# Editing a minibinder against a bacterial TUDOR domain protein

The target was the bacterial hypervirulence associated protein TUDOR domain-containing protein.

Target sequence: MTKHYDEGDTVEWDWGNGTAQGKVAQKYTQKRTLKIDGSEVTRDADDDDPAYRIEQEDGGTVLKSHSELRKA

Starting binder sequence: SKEEAKIIKKLKKALKKLKKEGGADKELLRALSEAIKKVDEEAFNRFLRAVKRFKKRNPGASKRILRILSRIIDLFYRIKNKPSQ

Predicted starting complex, target first:
Amino acid sequence: MTKHYDEGDTVEWDWGNGTAQGKVAQKYTQKRTLKIDGSEVTRDADDDDPAYRIEQEDGGTVLKSHSELRKA
Amino acid sequence: SKEEAKIIKKLKKALKKLKKEGGADKELLRALSEAIKKVDEEAFNRFLRAVKRFKKRNPGASKRILRILSRIIDLFYRIKNKPSQ
């Protein structure tokens, strides 16, 4: 039983040599492809492992699967 | 990772290109160099702030410089958006 994050939740993930945080803006329970800064980003998604569009303070966007995230 | 290493090479080339183009200030070049070296959120955010300040100080900055900076930001977000292992 996977508890989904809600819009506005602050989540954390690893990238590069550290971690980043952002706020959940939207949840997807089906495969989703977004165009982010000229690149396409795809994540599979279902009810057990949804994907989230996450907004950072700088205005940047990432798309991450539930399994890639932690509650911050 | 192999893909991250490829993107880092592209970032290093973009820094060289930015230096060659001229017009970028020392703060911006230093911040970018540090972001490429560290590849972490703090260094990247310092680079983004340096870009913002550069644009404010140089409202007439050339299209070429602005395209290089945009490419650099895109490359960093490609690293950020890579699936984790």
């Amino acid at each position: 039983m996977t508890k989904h994050y809600d819009e506005g939740d602050t989540v954390e993930w690893d990238w590069g040599n550290g971690t980043a945080q952002g706020k959940v803006a939207q949840k997807y329970t089906q495969k989703r492809t977004l165009k982010i800064d000229g690149s396409e980003v795809t994540r599979d998604a279902d009810d057990d492992d949804p994907a989230y569009r996450i907004e950072q303070e700088d205005g940047g966007t990432v798309l991450k699967s539930h399994s890639e995230l932690r509650k911050a | 990772s192999k893909e991250e290493a490829k993107i880092i090479k592209k970032l290093k080339k973009a820094l060289k290109k930015l230096k060659k183009e001229g017009g970028a200030d020392k703060e911006l070049l230093r911040a970018l160099s540090e972001a490429i070296k560290k590849v972490d959120e703090e260094a990247f955010n310092r680079f983004l702030r340096a870009v913002k300040r550069f644009k404010k100080r140089n409202p007439g900055a050339s299209k070429r410089i602005l395209r290089i900076l945009s490419r650099i930001i895109d490359l960093f977000y490609r690293i950020k958006n890579k699936p984790s292992q």

Every structure and outcome here was computed, not measured in an experiment.

## Design 1: Asn45→Arg

The Asn45→Arg variant looked like a better binder than the starting sequence in the predictions. In the binder's third helix, Asn45 had only grazed target Asp58, and arginine similarly brushed target Gln56. A positive charge near Asp58 may have helped, though such faint contacts did not establish a cause. This variant became the parent sequence, the one on which new edits were made and against which they were judged.

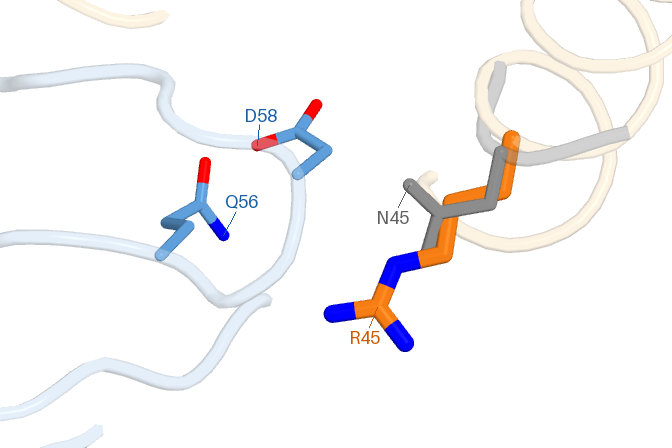
Asn45→Arg near target Gln56 and Asp58, with the old side chain in gray, the new one in orange and target residues in blue. Each close-up shows one of several predicted models, with close polar atoms joined by dashes; the description keeps to bonds found in a majority of the models.

## Design 2: Glu41→Thr

With Glu41→Thr, predicted binding dropped sharply. Glu41, in the binder's third helix, had hydrogen-bonded to target Trp15 and Gln56 and rested against Ala20. The variant could not be placed reliably on the target. Threonine is shorter and lacks a carboxylate, so it probably could not supply those bonds. Glu41 stayed.

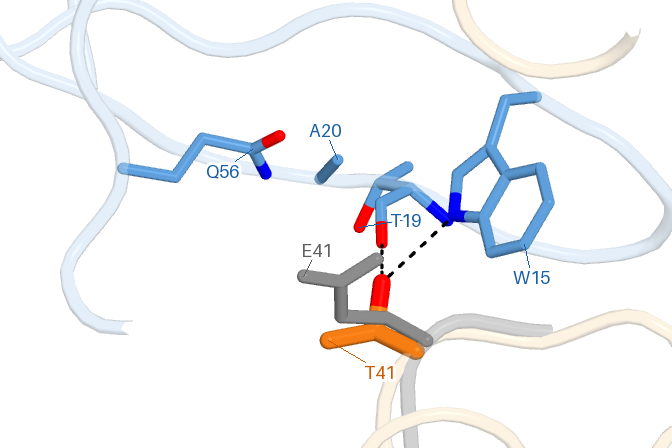
Glu41→Thr beside target Trp15, Thr19, Ala20 and Gln56.

## Design 3: Asp74→Lys

Asp74→Lys left the binder about as good as the parent sequence in the predictions. Aspartate, in the fourth helix, had hardly reached target Asp37, whereas lysine lay against it. A positive charge might be expected to suit an acidic neighbour, but no salt bridge appeared. The edit was not kept.

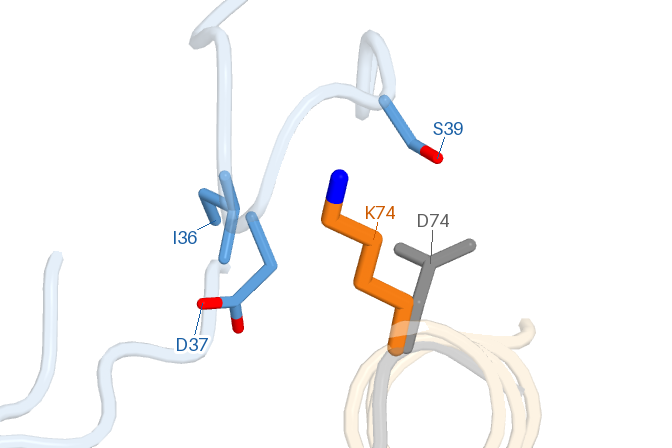
Asp74→Lys with target Ile36, Asp37 and Ser39.

## Design 4: Lys80→Pro

In the Lys80→Pro variant, the binder's modelled hold on the target was far weaker. Lys80, in the fourth helix, had leaned on target Trp15 and hydrogen-bonded to Gln56, while its backbone bonded to target Lys64. No dependable arrangement emerged with proline, which removes the long side chain and probably disturbed the helix too. Lys80 was retained.

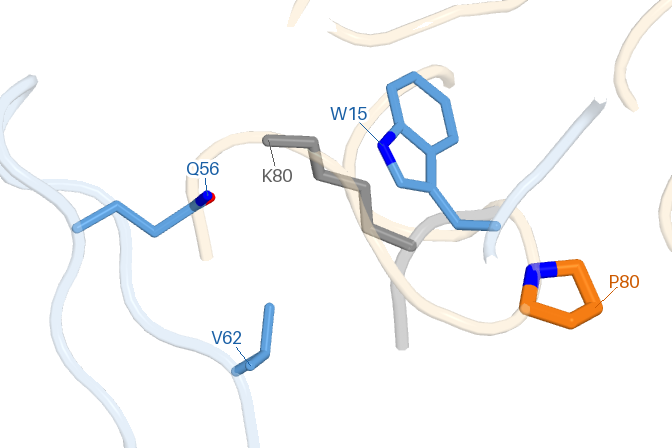
Lys80→Pro laid onto the parent's pose, near target Trp15, Gln56 and Val62.

## Design 5: Asp74→Lys and Lys80→Pro

The variant combining Asp74→Lys and Lys80→Pro was predicted to be a far worse binder than the parent sequence, and its position on the target was uncertain. Since proline alone had been very damaging and Lys74 alone neutral, the loss most likely came from position 80 and its contacts with target Trp15, Gln56 and Lys64. Neither edit was kept.

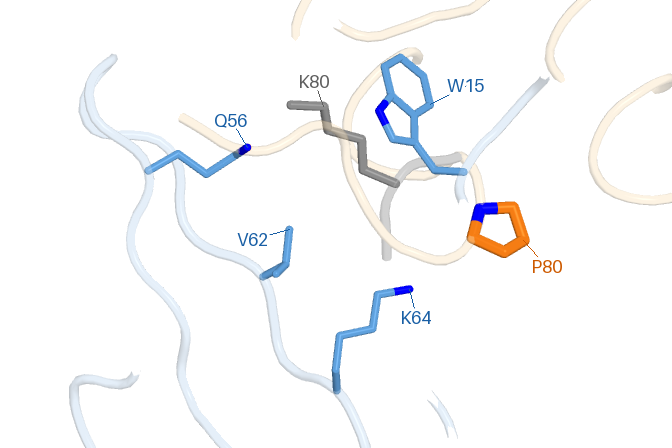
Lys80→Pro overlaid on the parent's pose, with target Trp15, Gln56, Val62 and Lys64.

## Design 6: Leu48→Pro

Computed binding fell steeply with Leu48→Pro. Leucine had rested against target Asp58, and the variant had no trustworthy placement. Proline cannot donate the backbone hydrogen bond a helix needs, so it may have distorted the binder's third helix, which also carried Glu41 and Phe44. The edit was dropped.

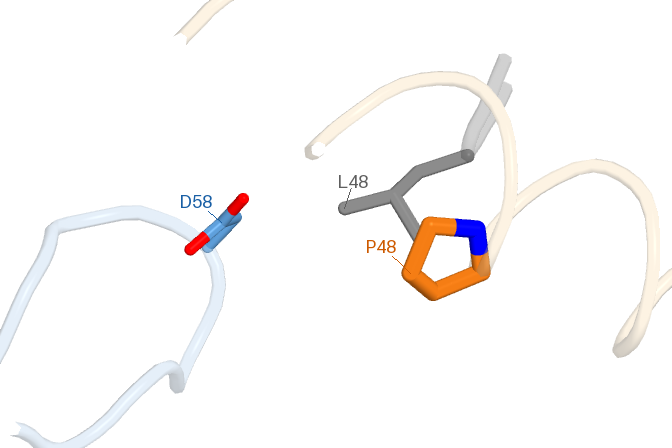
Leu48→Pro next to target Asp58.

## Design 7: Asn81→Tyr

Asn81→Tyr made the binder much weaker in the predictions. Asn81, in the fourth helix, had nestled against target Val41 and Val62, hydrogen-bonded to the backbone of Leu63, and used its own backbone to bond to target Arg43. The variant's binding geometry was unresolved, but a bulky ring plausibly did not fit a space suited to a small amide. Asn81 remained.

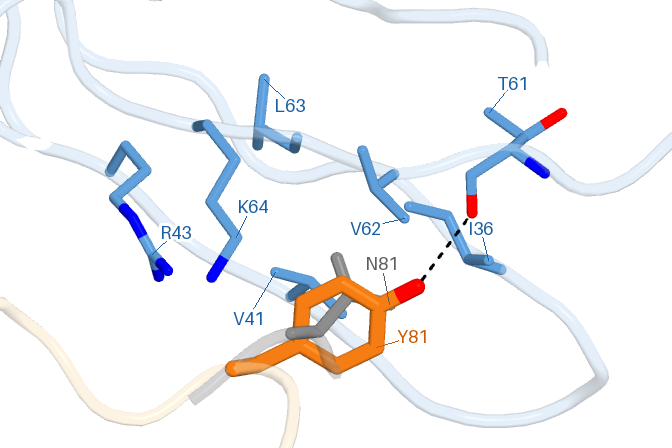
Asn81→Tyr among target residues including Val41, Arg43, Val62 and Leu63.

## Design 8: Phe44→Tyr and Asn81→Leu

With Phe44→Tyr and Asn81→Leu, the binder's predicted grip was far weaker, and no reliable complex emerged. Tyrosine added a hydroxyl to a third-helix ring that had lain against target Trp15. Leucine removed the amide that had bonded to the backbone of target Leu63. Either edit or both could have been responsible, and the pair was discarded.

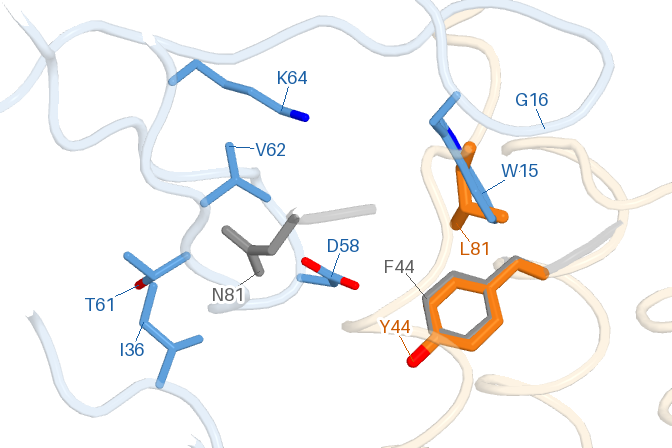
Phe44→Tyr and Asn81→Leu laid onto the parent's pose, with target residues including Trp15, Thr61 and Val62.

## Design 9: Lys82→Leu

The Lys82→Leu variant came out as a better predicted binder than the parent sequence. In the loop after the fourth helix, lysine and leucine made the same backbone hydrogen bond to target Lys64, so the contacts did not explain the gain. Removing a positive charge near target Arg43 and Lys64 was one possible reason. Leu82 joined Arg45 in the parent sequence.

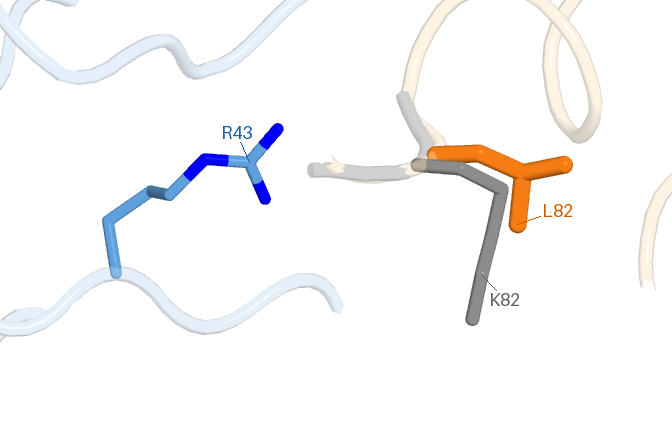
Lys82→Leu near target Arg43.

## Design 10: Tyr77→Arg

Given Tyr77→Arg, predicted binding stayed about level. Tyr77, in the fourth helix, had hydrogen-bonded to target Gln56 and Asp58 and packed against Asp58, Gly60 and Val62. Arginine instead formed salt bridges with target Asp37 and Asp58 and bonded to the Asp58 backbone.

Binder Lys80 also gained a salt bridge to target Asp58, but binder Glu41 now sat close to that same negative charge. The gains and losses may have cancelled. The parent sequence was unchanged.

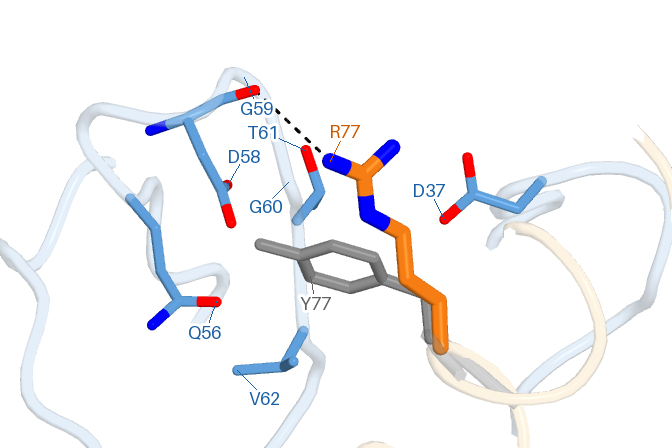
Tyr77→Arg with target residues including Asp37, Gln56, Asp58, Gly60 and Val62.

## Design 11: Asp40→Asn

Asp40→Asn left the binder weaker in the predictions. Aspartate, in the loop before the third helix, had skimmed target Trp15, Asn17 and Gly18, and the uncharged asparagine still brushed Trp15 and Asn17. Elsewhere, binder Ser84 stopped packing against target Glu68. These small shifts offered no clear explanation, and Asp40 stayed.

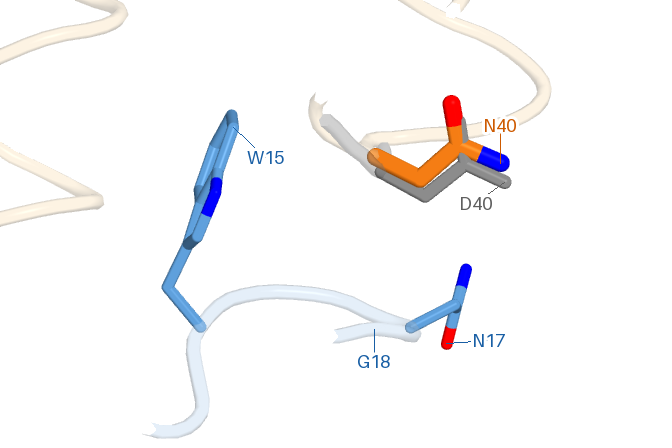
Asp40→Asn beside target Trp15, Asn17 and Gly18.

## Design 12: Asp74→Lys

With Asp74→Lys, now made alongside Leu82, the binder's modelled hold was essentially unchanged. Lysine kept the packing against target Asp37 while removing a close pairing of negative charges. Binder Arg45 also gained a hydrogen bond to target Gln56 and a salt bridge to Asp58. This attractive chemistry brought no clear benefit, and the edit was set aside.

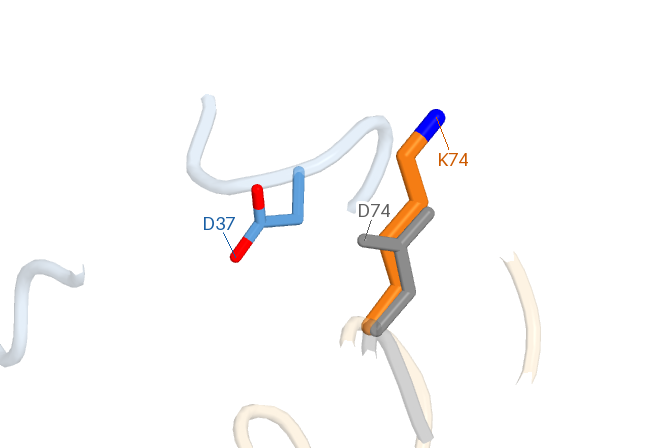
Asp74→Lys next to target Asp37.

## Design 13: Asp74→Lys and Tyr77→Arg

The variant with Asp74→Lys and Tyr77→Arg looked like a better binder than the parent sequence when modelled. Both new side chains lay against target Asp37. Arg77 gave up tyrosine's contacts with target Gln56 and Val62, but still touched Gly60, and it engaged Asp58 through a salt bridge and a hydrogen bond to that residue's backbone. Meanwhile, binder Phe76 lost contact with target Trp15, and binder Glu41 sat near the like charge of target Asp58.

Each edit alone had been neutral on this parent, so the gain belonged to the pair. Perhaps arginine paid off against the acidic patch only once the binder's own negative charge, a helical turn away, had been reversed. Both edits entered the parent sequence.

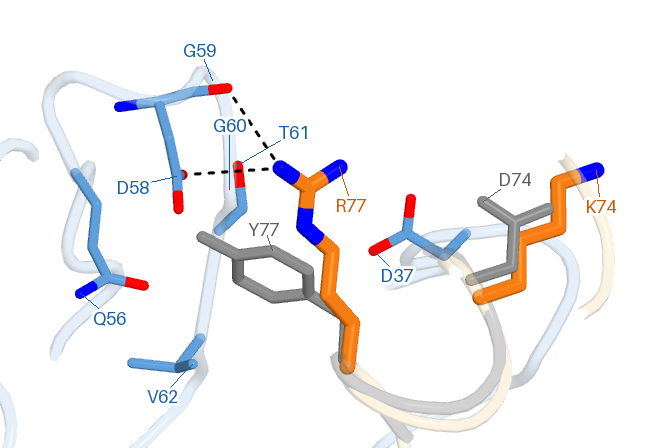
Asp74→Lys and Tyr77→Arg with target residues including Asp37, Gln56, Asp58 and Gly60.

## Design 14: Glu41→Pro

Predicted binding plunged with Glu41→Pro. Proline sat against target Trp15, Gly18, Thr19 and Ala20, but lacked glutamate's hydrogen bonds to Trp15 and Gln56. Binder Arg78 also lost contact with target Ser39. Together with the threonine result, this suggested that glutamate's bonds outweighed any repulsion from target Asp58. Glu41 was kept.

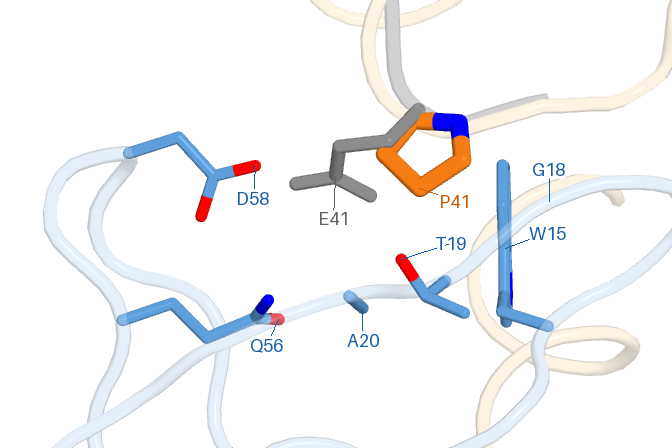
Glu41→Pro with target Trp15, Gly18, Thr19, Ala20, Gln56 and Asp58.

## Design 15: Arg77→Lys

Arg77→Lys gave a weaker predicted binder. Lysine formed a salt bridge with target Asp37 but lost arginine's contacts with Asp58 and Gly60. Binder Leu48, Arg78 and Asn81 also lost their respective contacts with target Asp58, Ser39 and the Thr61 backbone. Positive charge alone seemed insufficient, with arginine's longer reach and broad guanidinium group probably mattering too. Arg77 stayed.

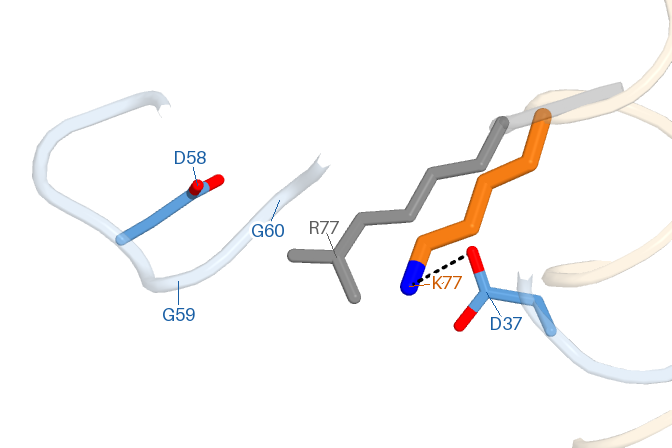
Arg77→Lys near target Asp37, Asp58, Gly59 and Gly60.

## Design 16: Lys80→Phe

In the Lys80→Phe variant, the computed hold on the target was far weaker. The ring lay against target Trp15 and Ala20, and the backbone bond to Lys64 survived, but lysine's hydrogen bond to Gln56 was gone. Binder Glu41 also lost its bonds to target Trp15 and Gln56. The ring appeared to disrupt a polar network that hydrophobic contact could not replace, and it was not kept.

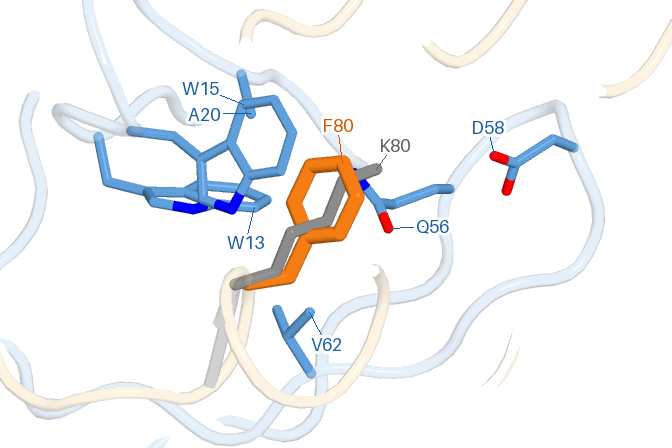
Lys80→Phe among target residues including Trp13, Trp15, Ala20 and Gln56.

## Design 17: Asp40→Ile and Arg77→Thr

The variant with Asp40→Ile and Arg77→Thr was predicted to bind worse than the parent sequence. Ile40 settled against target Asn17, while Thr77 touched target Ile36 and hydrogen-bonded to Asp37 but did not reach Asp58. Binder Glu41 gained packing against target Trp15, yet binder Leu48, Arg78 and Asn81 lost the same contacts as in design 15. Other edits at each position had hurt, so neither could be singled out. Both were dropped.

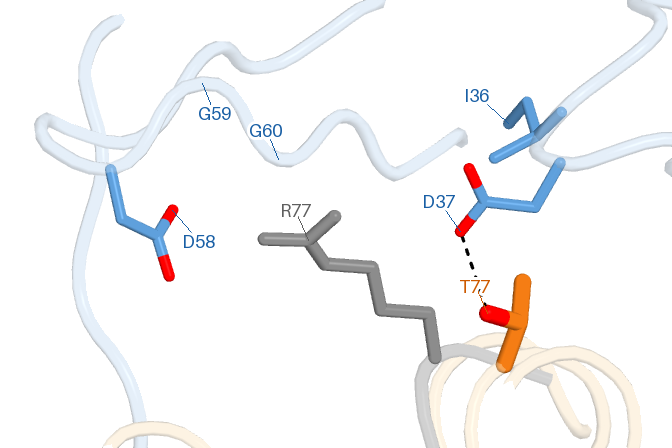
Arg77→Thr with target Ile36, Asp37, Asp58, Gly59 and Gly60.

## Design 18: Lys6→Arg

With Lys6→Arg, modelled binding stayed about the same. Position 6 lay in the binder's first helix, where neither side chain made lasting contact with the target. A swap that preserved charge away from the interface presumably had little to act on, and it was not adopted.

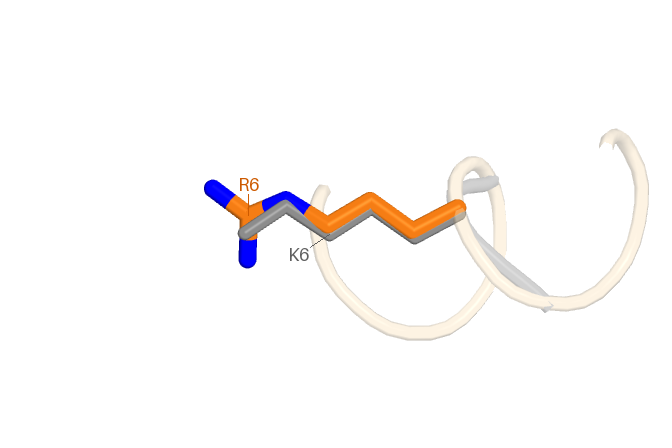
Lys6→Arg, with no target residue close enough to be drawn.

## The final sequence

The best was design 13, carrying Asn45→Arg, Asp74→Lys, Tyr77→Arg and Lys82→Leu. It was predicted to bind far better than the starting sequence, with a confidently modelled interface.

Final binder sequence: SKEEAKIIKKLKKALKKLKKEGGADKELLRALSEAIKKVDEEAFRRFLRAVKRFKKRNPGASKRILRILSRIIKLFRRIKNLPSQ

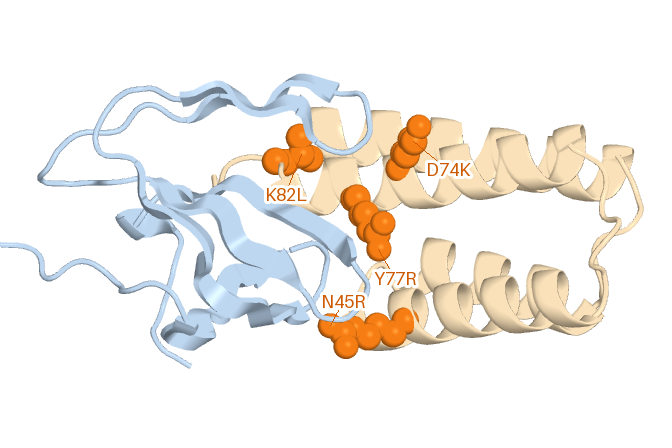
The whole final complex, with the target in pale blue, the binder in pale orange and side chains that differ from the start as orange spheres.

## What this target wants from a binder

The predictions favored packing around target Trp15, supplied by binder Val39, Phe44, Ile79 and Lys80, together with well-placed polar groups. Binder position 41 did best with glutamate, bonding to target Trp15 and Gln56, and position 80 with lysine, also reaching Gln56. At position 81, a compact asparagine bonded to the target backbone at Thr61 and Leu63. The binder's own backbone added bonds to target Asn17, Arg43, Lys64 and Glu68.

Facing target Asp37 and Asp58, the predictions favored binder Lys74 and Arg77 as a pair, and lysine was no substitute at 77. They also preferred arginine at 45, leucine at 82 and aspartate at 40, for less evident reasons.

The edits to avoid, by these predictions, were proline in the interface helices, a bulky ring at 80 or 81, and a short replacement for Glu41. Extra packing did not make up for lost hydrogen bonds around target Trp15 and Gln56.